The starting design was a nanobody set against a bacterial CoA-binding protein, with all three CDRs and part of the framework in contact.

Target sequence: MNPTEYGLIAVVGVSDNASKYGYKIFRDLLKAGYPVKGVNPKGGFVLGNRLYPSLDEIEKRPDLVITVIPPDATVAVIEQCNKLGIKTVWMQPGSESPAALKKAKLYGIKTVTACFMVQKGVW

Starting nanobody: QVQLQESGGGLVQAGGSLRLSCVASGRISDSNIMVWFRQAPGKERKFVAAIFRETAWYAESVKGRFTISRDNAKNTVHLQMNSLKPEDTAVYYCHSYDIDKSRKYWGKGTQVTVSS

Residues are numbered sequentially along each chain, not by an antibody scheme. All structures and binding effects here were computed, not observed.

In CDR2, F52, T55 and W57 gathered around the target's loop residue P93. In CDR3, Y97, I99 and K104 lay against target W123, as did I33 of CDR1, while framework F47 met target Q119. Each variant was made from the best design so far, called the parent.

The first variant was W57I+K104Y. W57 had covered target P93, A114 and C115 and hydrogen-bonded to Q119, while K104 had rested on target W123. This binder was predicted to underperform the parent by far, and it had no reliable pose. Isoleucine lacks the indole's breadth and its hydrogen-bond donor, a plausible cost, though K104Y may have contributed.

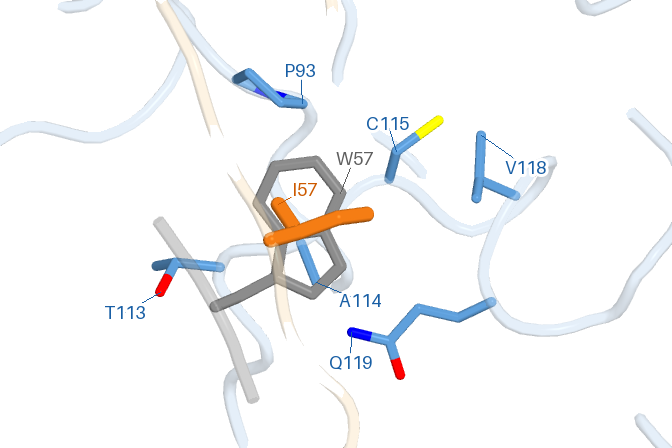
W57I near target P93, A114, C115 and Q119, with the old side chain gray, the new one orange and target residues blue. Only one of the repeated predictions is pictured each time, with dashes for its possible hydrogen bonds; some don't hold up in repeat predictions, and the text doesn't count them.

Y97L replaced a tyrosine that both packed against target W123 and hydrogen-bonded to it. Relative to the parent, the change made the nanobody a better predicted binder. Leucine kept the packing without the hydrogen bond, and binder V35 lost touch with target V118. The bond was evidently dispensable, and a compact aliphatic group may have fitted the indole better. This variant became the parent.

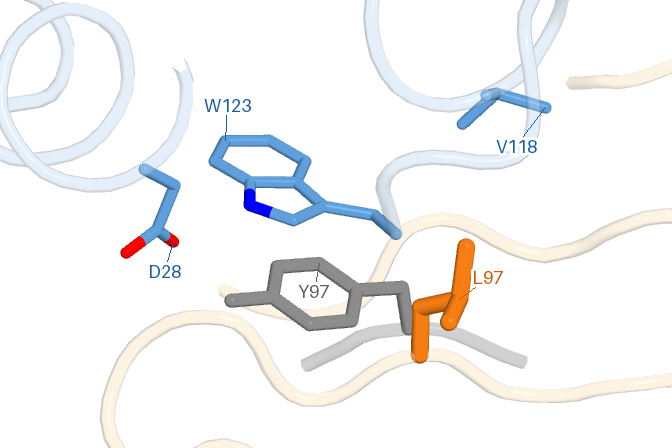
Y97L beside target D28, V118 and W123.

F52L+I99L altered two residues that shared target Y21, with F52 also touching P93 and I99 also touching W123. The computation marked it as a large setback. L52 no longer reached P93, and binder W57 lost its bond to target Q119. L99 kept its predecessor's partners and added K24, and binder S31 and V35 gained contacts. The losses around CDR2 may have outweighed these gains.

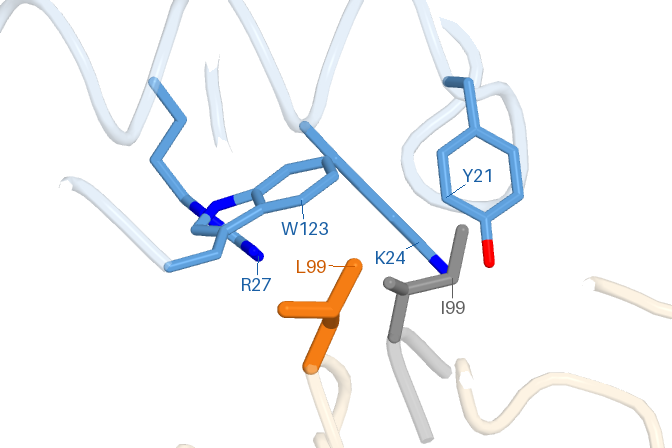
I99L among target Y21, K24, R27 and W123.

T55Y removed a threonine that touched target P93 and hydrogen-bonded to E96 and the G94 backbone. Introducing it was expected to leave binding about the same. The tyrosine lay on P93 and G94 without those bonds, while binder F52 slipped off P93 and I99 gained contact with target K24. New packing apparently offset what was lost, and the parent was retained.

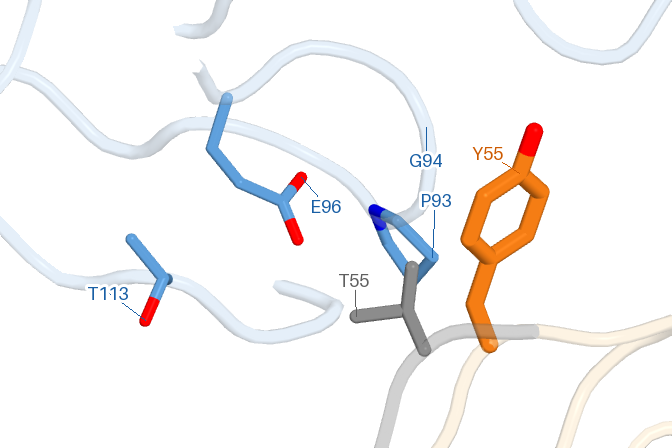
T55Y beside target P93, G94 and E96.

In F52L+S102E, the changes fell on the ring touching target Y21 and P93 and on a serine that only grazed target R27. The modelled hold on the target was looser. E102 formed a salt bridge with target K31, but L52 again missed P93 and binder W57 again lost its bond to Q119. Binder I99 also left Y21. The recurring losses suggested that the phenylalanine helped to seat CDR2.

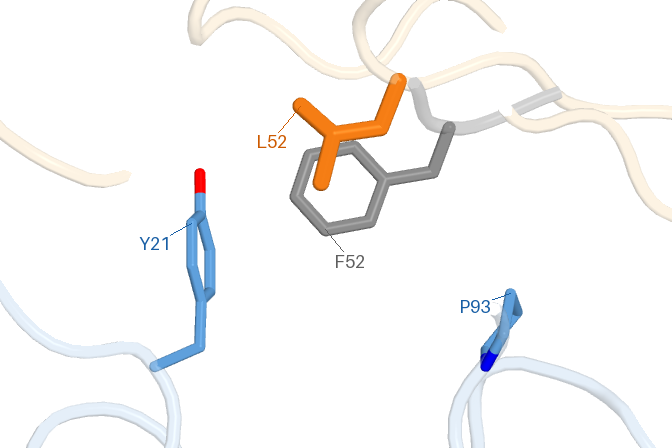
F52L with target Y21 and P93.

F52N+T55E changed two residues bordering target P93, one also touching Y21 and the other bonded to G94 and E96. The binder bearing them was predicted to engage the target far less tightly than the parent, with no dependable pose. Asparagine gave up a nonpolar ring, and glutamate may have been repelled by E96, but their effects could not be separated.

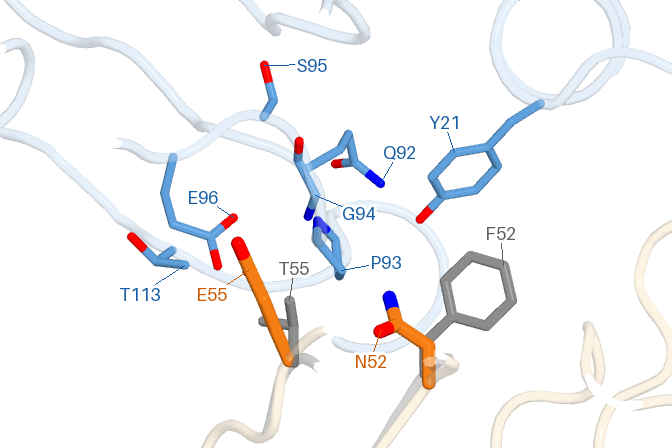
T55E and F52N laid onto the parent's pose, near target Y21, P93, G94 and E96.

T55R+I99L replaced the same threonine and the isoleucine that spanned target Y21 and W123. This binder fell far short of the parent in the prediction and could not be placed with confidence. Arginine might in principle have paired with target E96, but no contacts were available to explain the result.

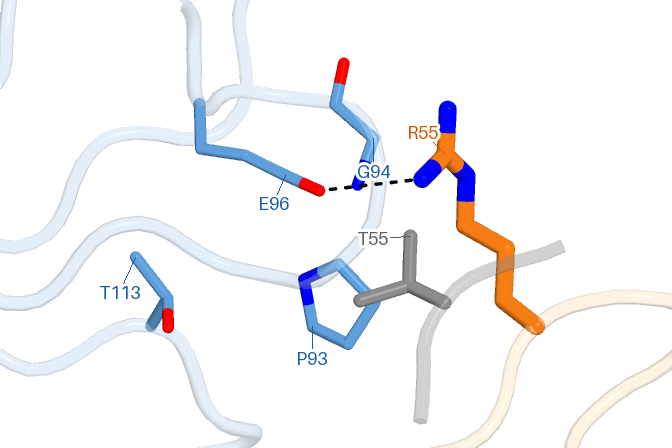
T55R near target P93, G94, E96 and T113.

F52Y+I99A added a hydroxyl to the ring on target Y21 and P93 and shortened the side chain between target Y21 and W123. The pair made the nanobody a much poorer predicted binder, without a credible pose. Alanine was probably too small to span those aromatics, and the hydroxyl may also have been hard to accommodate.

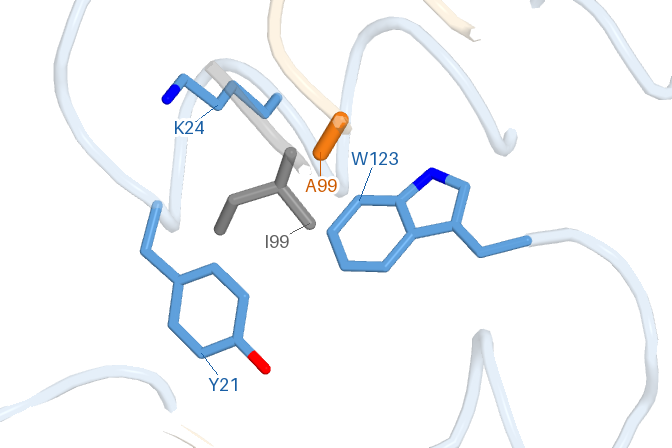
I99A with target Y21, K24 and W123.

L97H+S102A exchanged the leucine on target W123 and the serine at the edge of target R27. It was likely a setback. Histidine still packed on W123, while alanine made no lasting contact. Since the serine had touched so little, the more polar ring at 97 was the likelier cause, though neither change was tried alone.

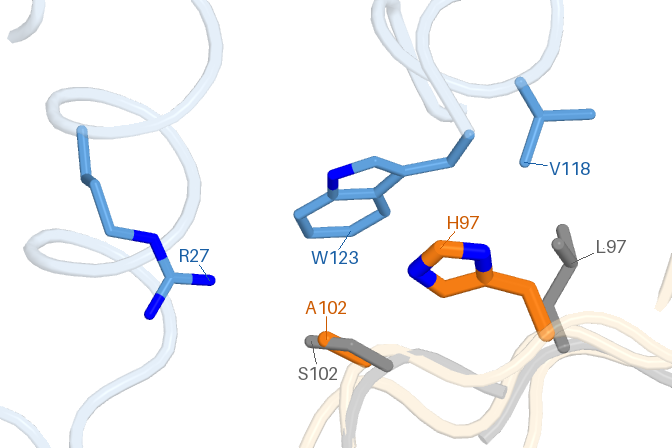
L97H and S102A near target R27, V118 and W123.

F52Y+I99E returned to the two residues flanking target Y21, which also reached P93 and W123 respectively. Introducing the pair was predicted to lower binding sharply, and no trustworthy pose emerged. A carboxylate between aromatic rings would be costly to desolvate, but F52Y was present here too and could have shared the blame.

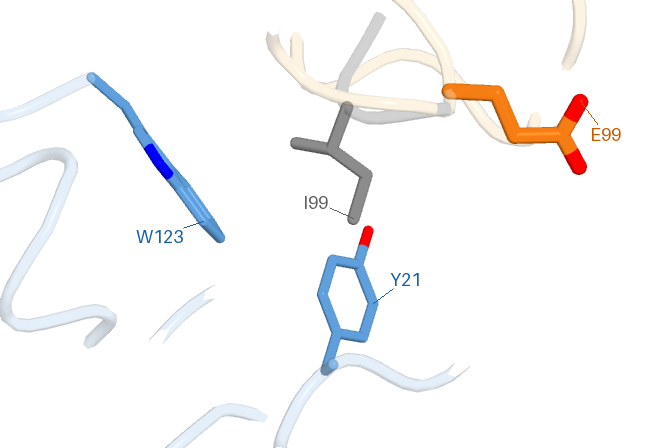
I99E with target Y21 and W123.

I33L+L97Y changed the isoleucine on target V118 and W123 and restored tyrosine in place of the leucine on W123. The computed hold was much looser, and the pose shifted. L33 kept the same partners, and Y97 hydrogen-bonded to target D28 and W123. However, binder F52 left P93, I99 left Y21 for K24 and R27, and W57 lost its bond to Q119. The new bonds apparently could not pay for that displacement.

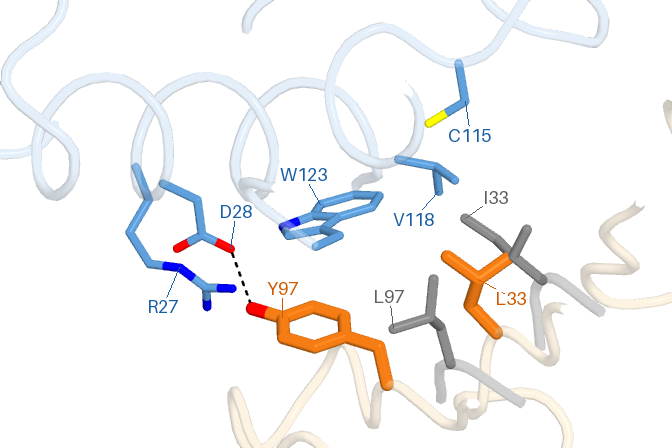
I33L and L97Y among target R27, D28, C115, V118 and W123.

I99Y put a ring where isoleucine had bridged target Y21 and W123. The binder bearing it was expected to engage the target far less tightly than the parent, and its placement was uncertain. As a lone change, it suggested that this aromatic site did not welcome another ring.

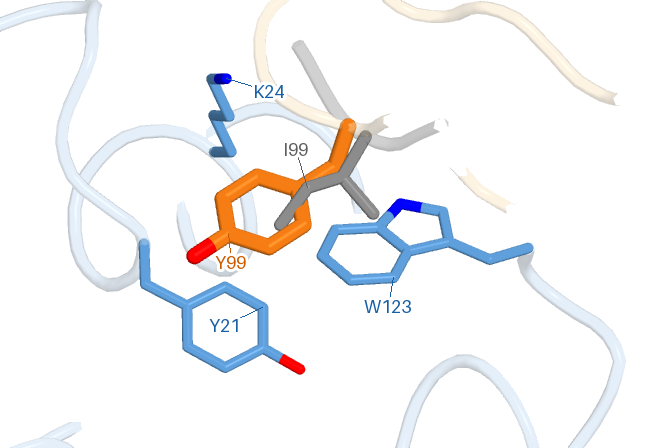
I99Y among target Y21, K24 and W123.

T55Y+S102E replaced the threonine on target P93, G94 and E96 and the serine that brushed target R27. This binder was predicted to outbind the parent. Y55 lay on P93 and G94, and E102 formed salt bridges with target K24 and R27. Because T55Y alone had been neutral, the gain probably came from pairing glutamate with this basic helix, at least with Y55 present. Both changes passed into the new parent.

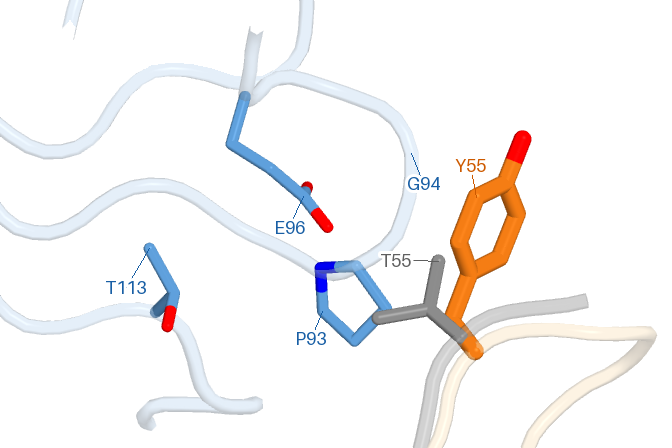
T55Y with target P93, G94, E96 and T113.

I99W enlarged the residue that packed on target Y21 and W123 and made a backbone hydrogen bond to K24. It made the nanobody a far poorer binder in the model. Tryptophan kept all these interactions and added packing on K24, as did binder E102. The contacts did not explain the loss, although it agreed with I99Y in arguing against large rings here.

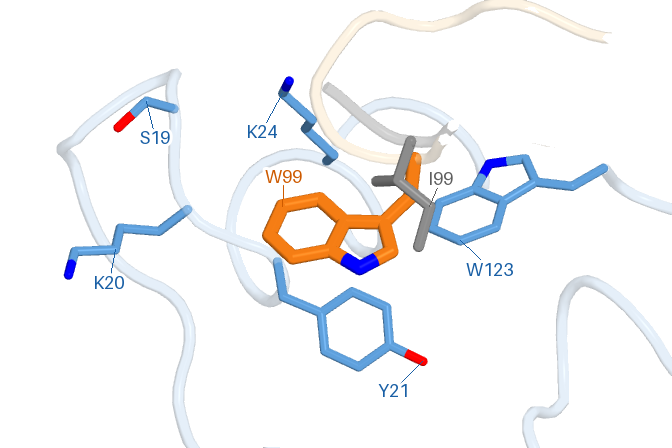
I99W among target S19, K20, Y21, K24 and W123.

I99L+D100E changed that same isoleucine and an aspartate that lightly touched target S19 and K24. The prediction was an improvement. L99 preserved the packing on Y21 and W123 and the backbone bond to K24, while E100 had no persistent partner. The contacts left the gain unexplained, and neither change could be credited alone. Leucine was clearly tolerated here, which cast suspicion on F52L and T55R in its earlier pairings. This variant became the parent.

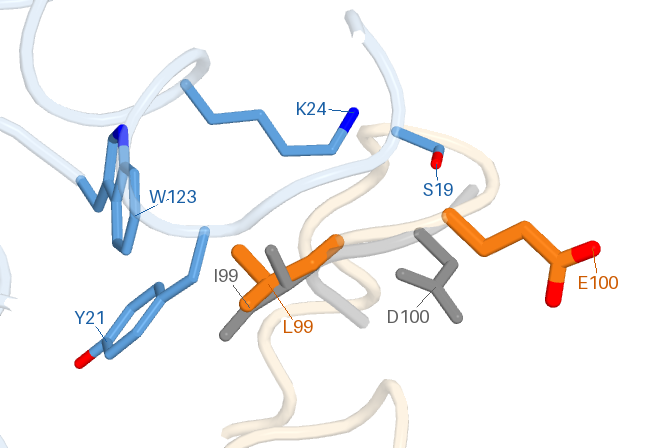
I99L and D100E near target S19, Y21, K24 and W123.

Y55L+E102Y replaced the ring on target P93 and G94 and the glutamate paired with target K24 and R27. Introducing both was expected to reduce binding greatly, and the model found no secure pose. Tyrosine could not form the salt bridges, and leucine may have covered the loop less well.

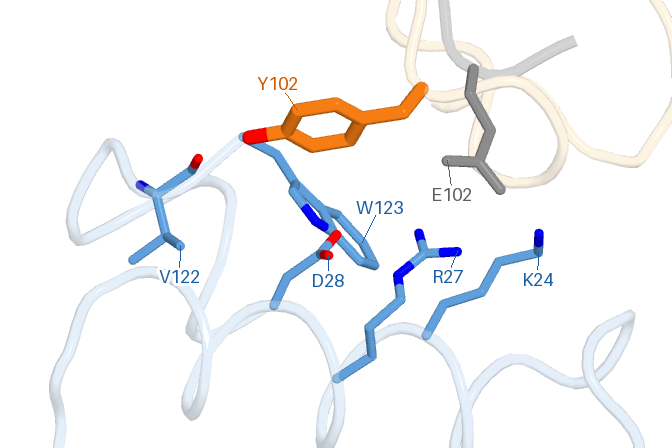
E102Y laid onto the parent's pose, near target K24, R27, D28 and W123.

Y55T+L97Y restored two starting residues in place of the tyrosine on target P93 and G94 and the leucine on target W123. The predicted hold was looser. T55 regained its hydrogen bond to E96 and Y97 its bond to W123, but binder E102 came close to the like-charged target D28, and W57 lost contact with V118. As with Y97L, the result suggested that hydrogen bonds at these positions were no guarantee of a better fit.

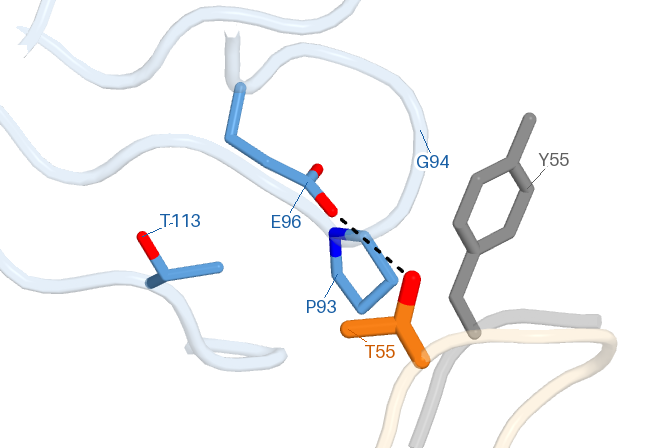
Y55T beside target P93, G94 and E96.

The best design overall carried T55Y+Y97L+I99L+D100E+S102E. It was predicted to bind far better than the start, with a confidently modelled interface.

Final nanobody: QVQLQESGGGLVQAGGSLRLSCVASGRISDSNIMVWFRQAPGKERKFVAAIFREYAWYAESVKGRFTISRDNAKNTVHLQMNSLKPEDTAVYYCHSLDLEKERKYWGKGTQVTVSS

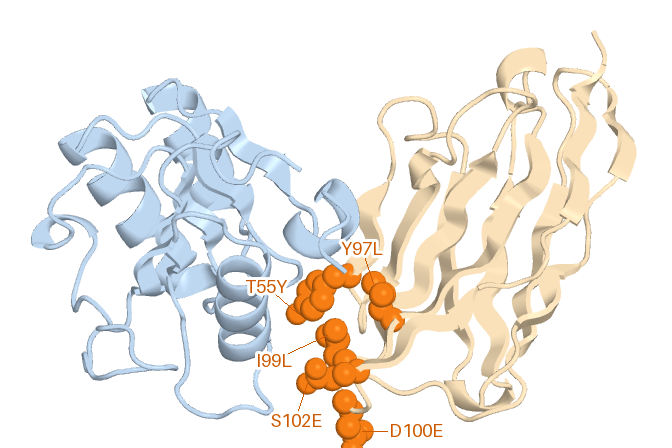
The whole final complex, with the target pale blue, the binder pale orange and side chains differing from the start as orange spheres.

The predictions favored aromatic cover for the target's P93 region, with binder F52 reaching Y21 and W57 extending over A114, C115 and V118 while bonding to Q119. Position 55 accepted threonine or tyrosine. Around target W123, they favored medium aliphatic side chains: isoleucine at 33, leucine at 97, and leucine or isoleucine at 99. Glutamate at 102 suited target K24 and R27.

They argued most directly against large rings at 99 and tyrosine at 97. On the weaker evidence of paired changes, they also disfavored replacing F52 or W57, placing a charge at 55, or making 99 tiny or acidic. Overall, the models preferred well-fitted nonpolar packing with a complementary charge beside it to additional hydrogen bonds.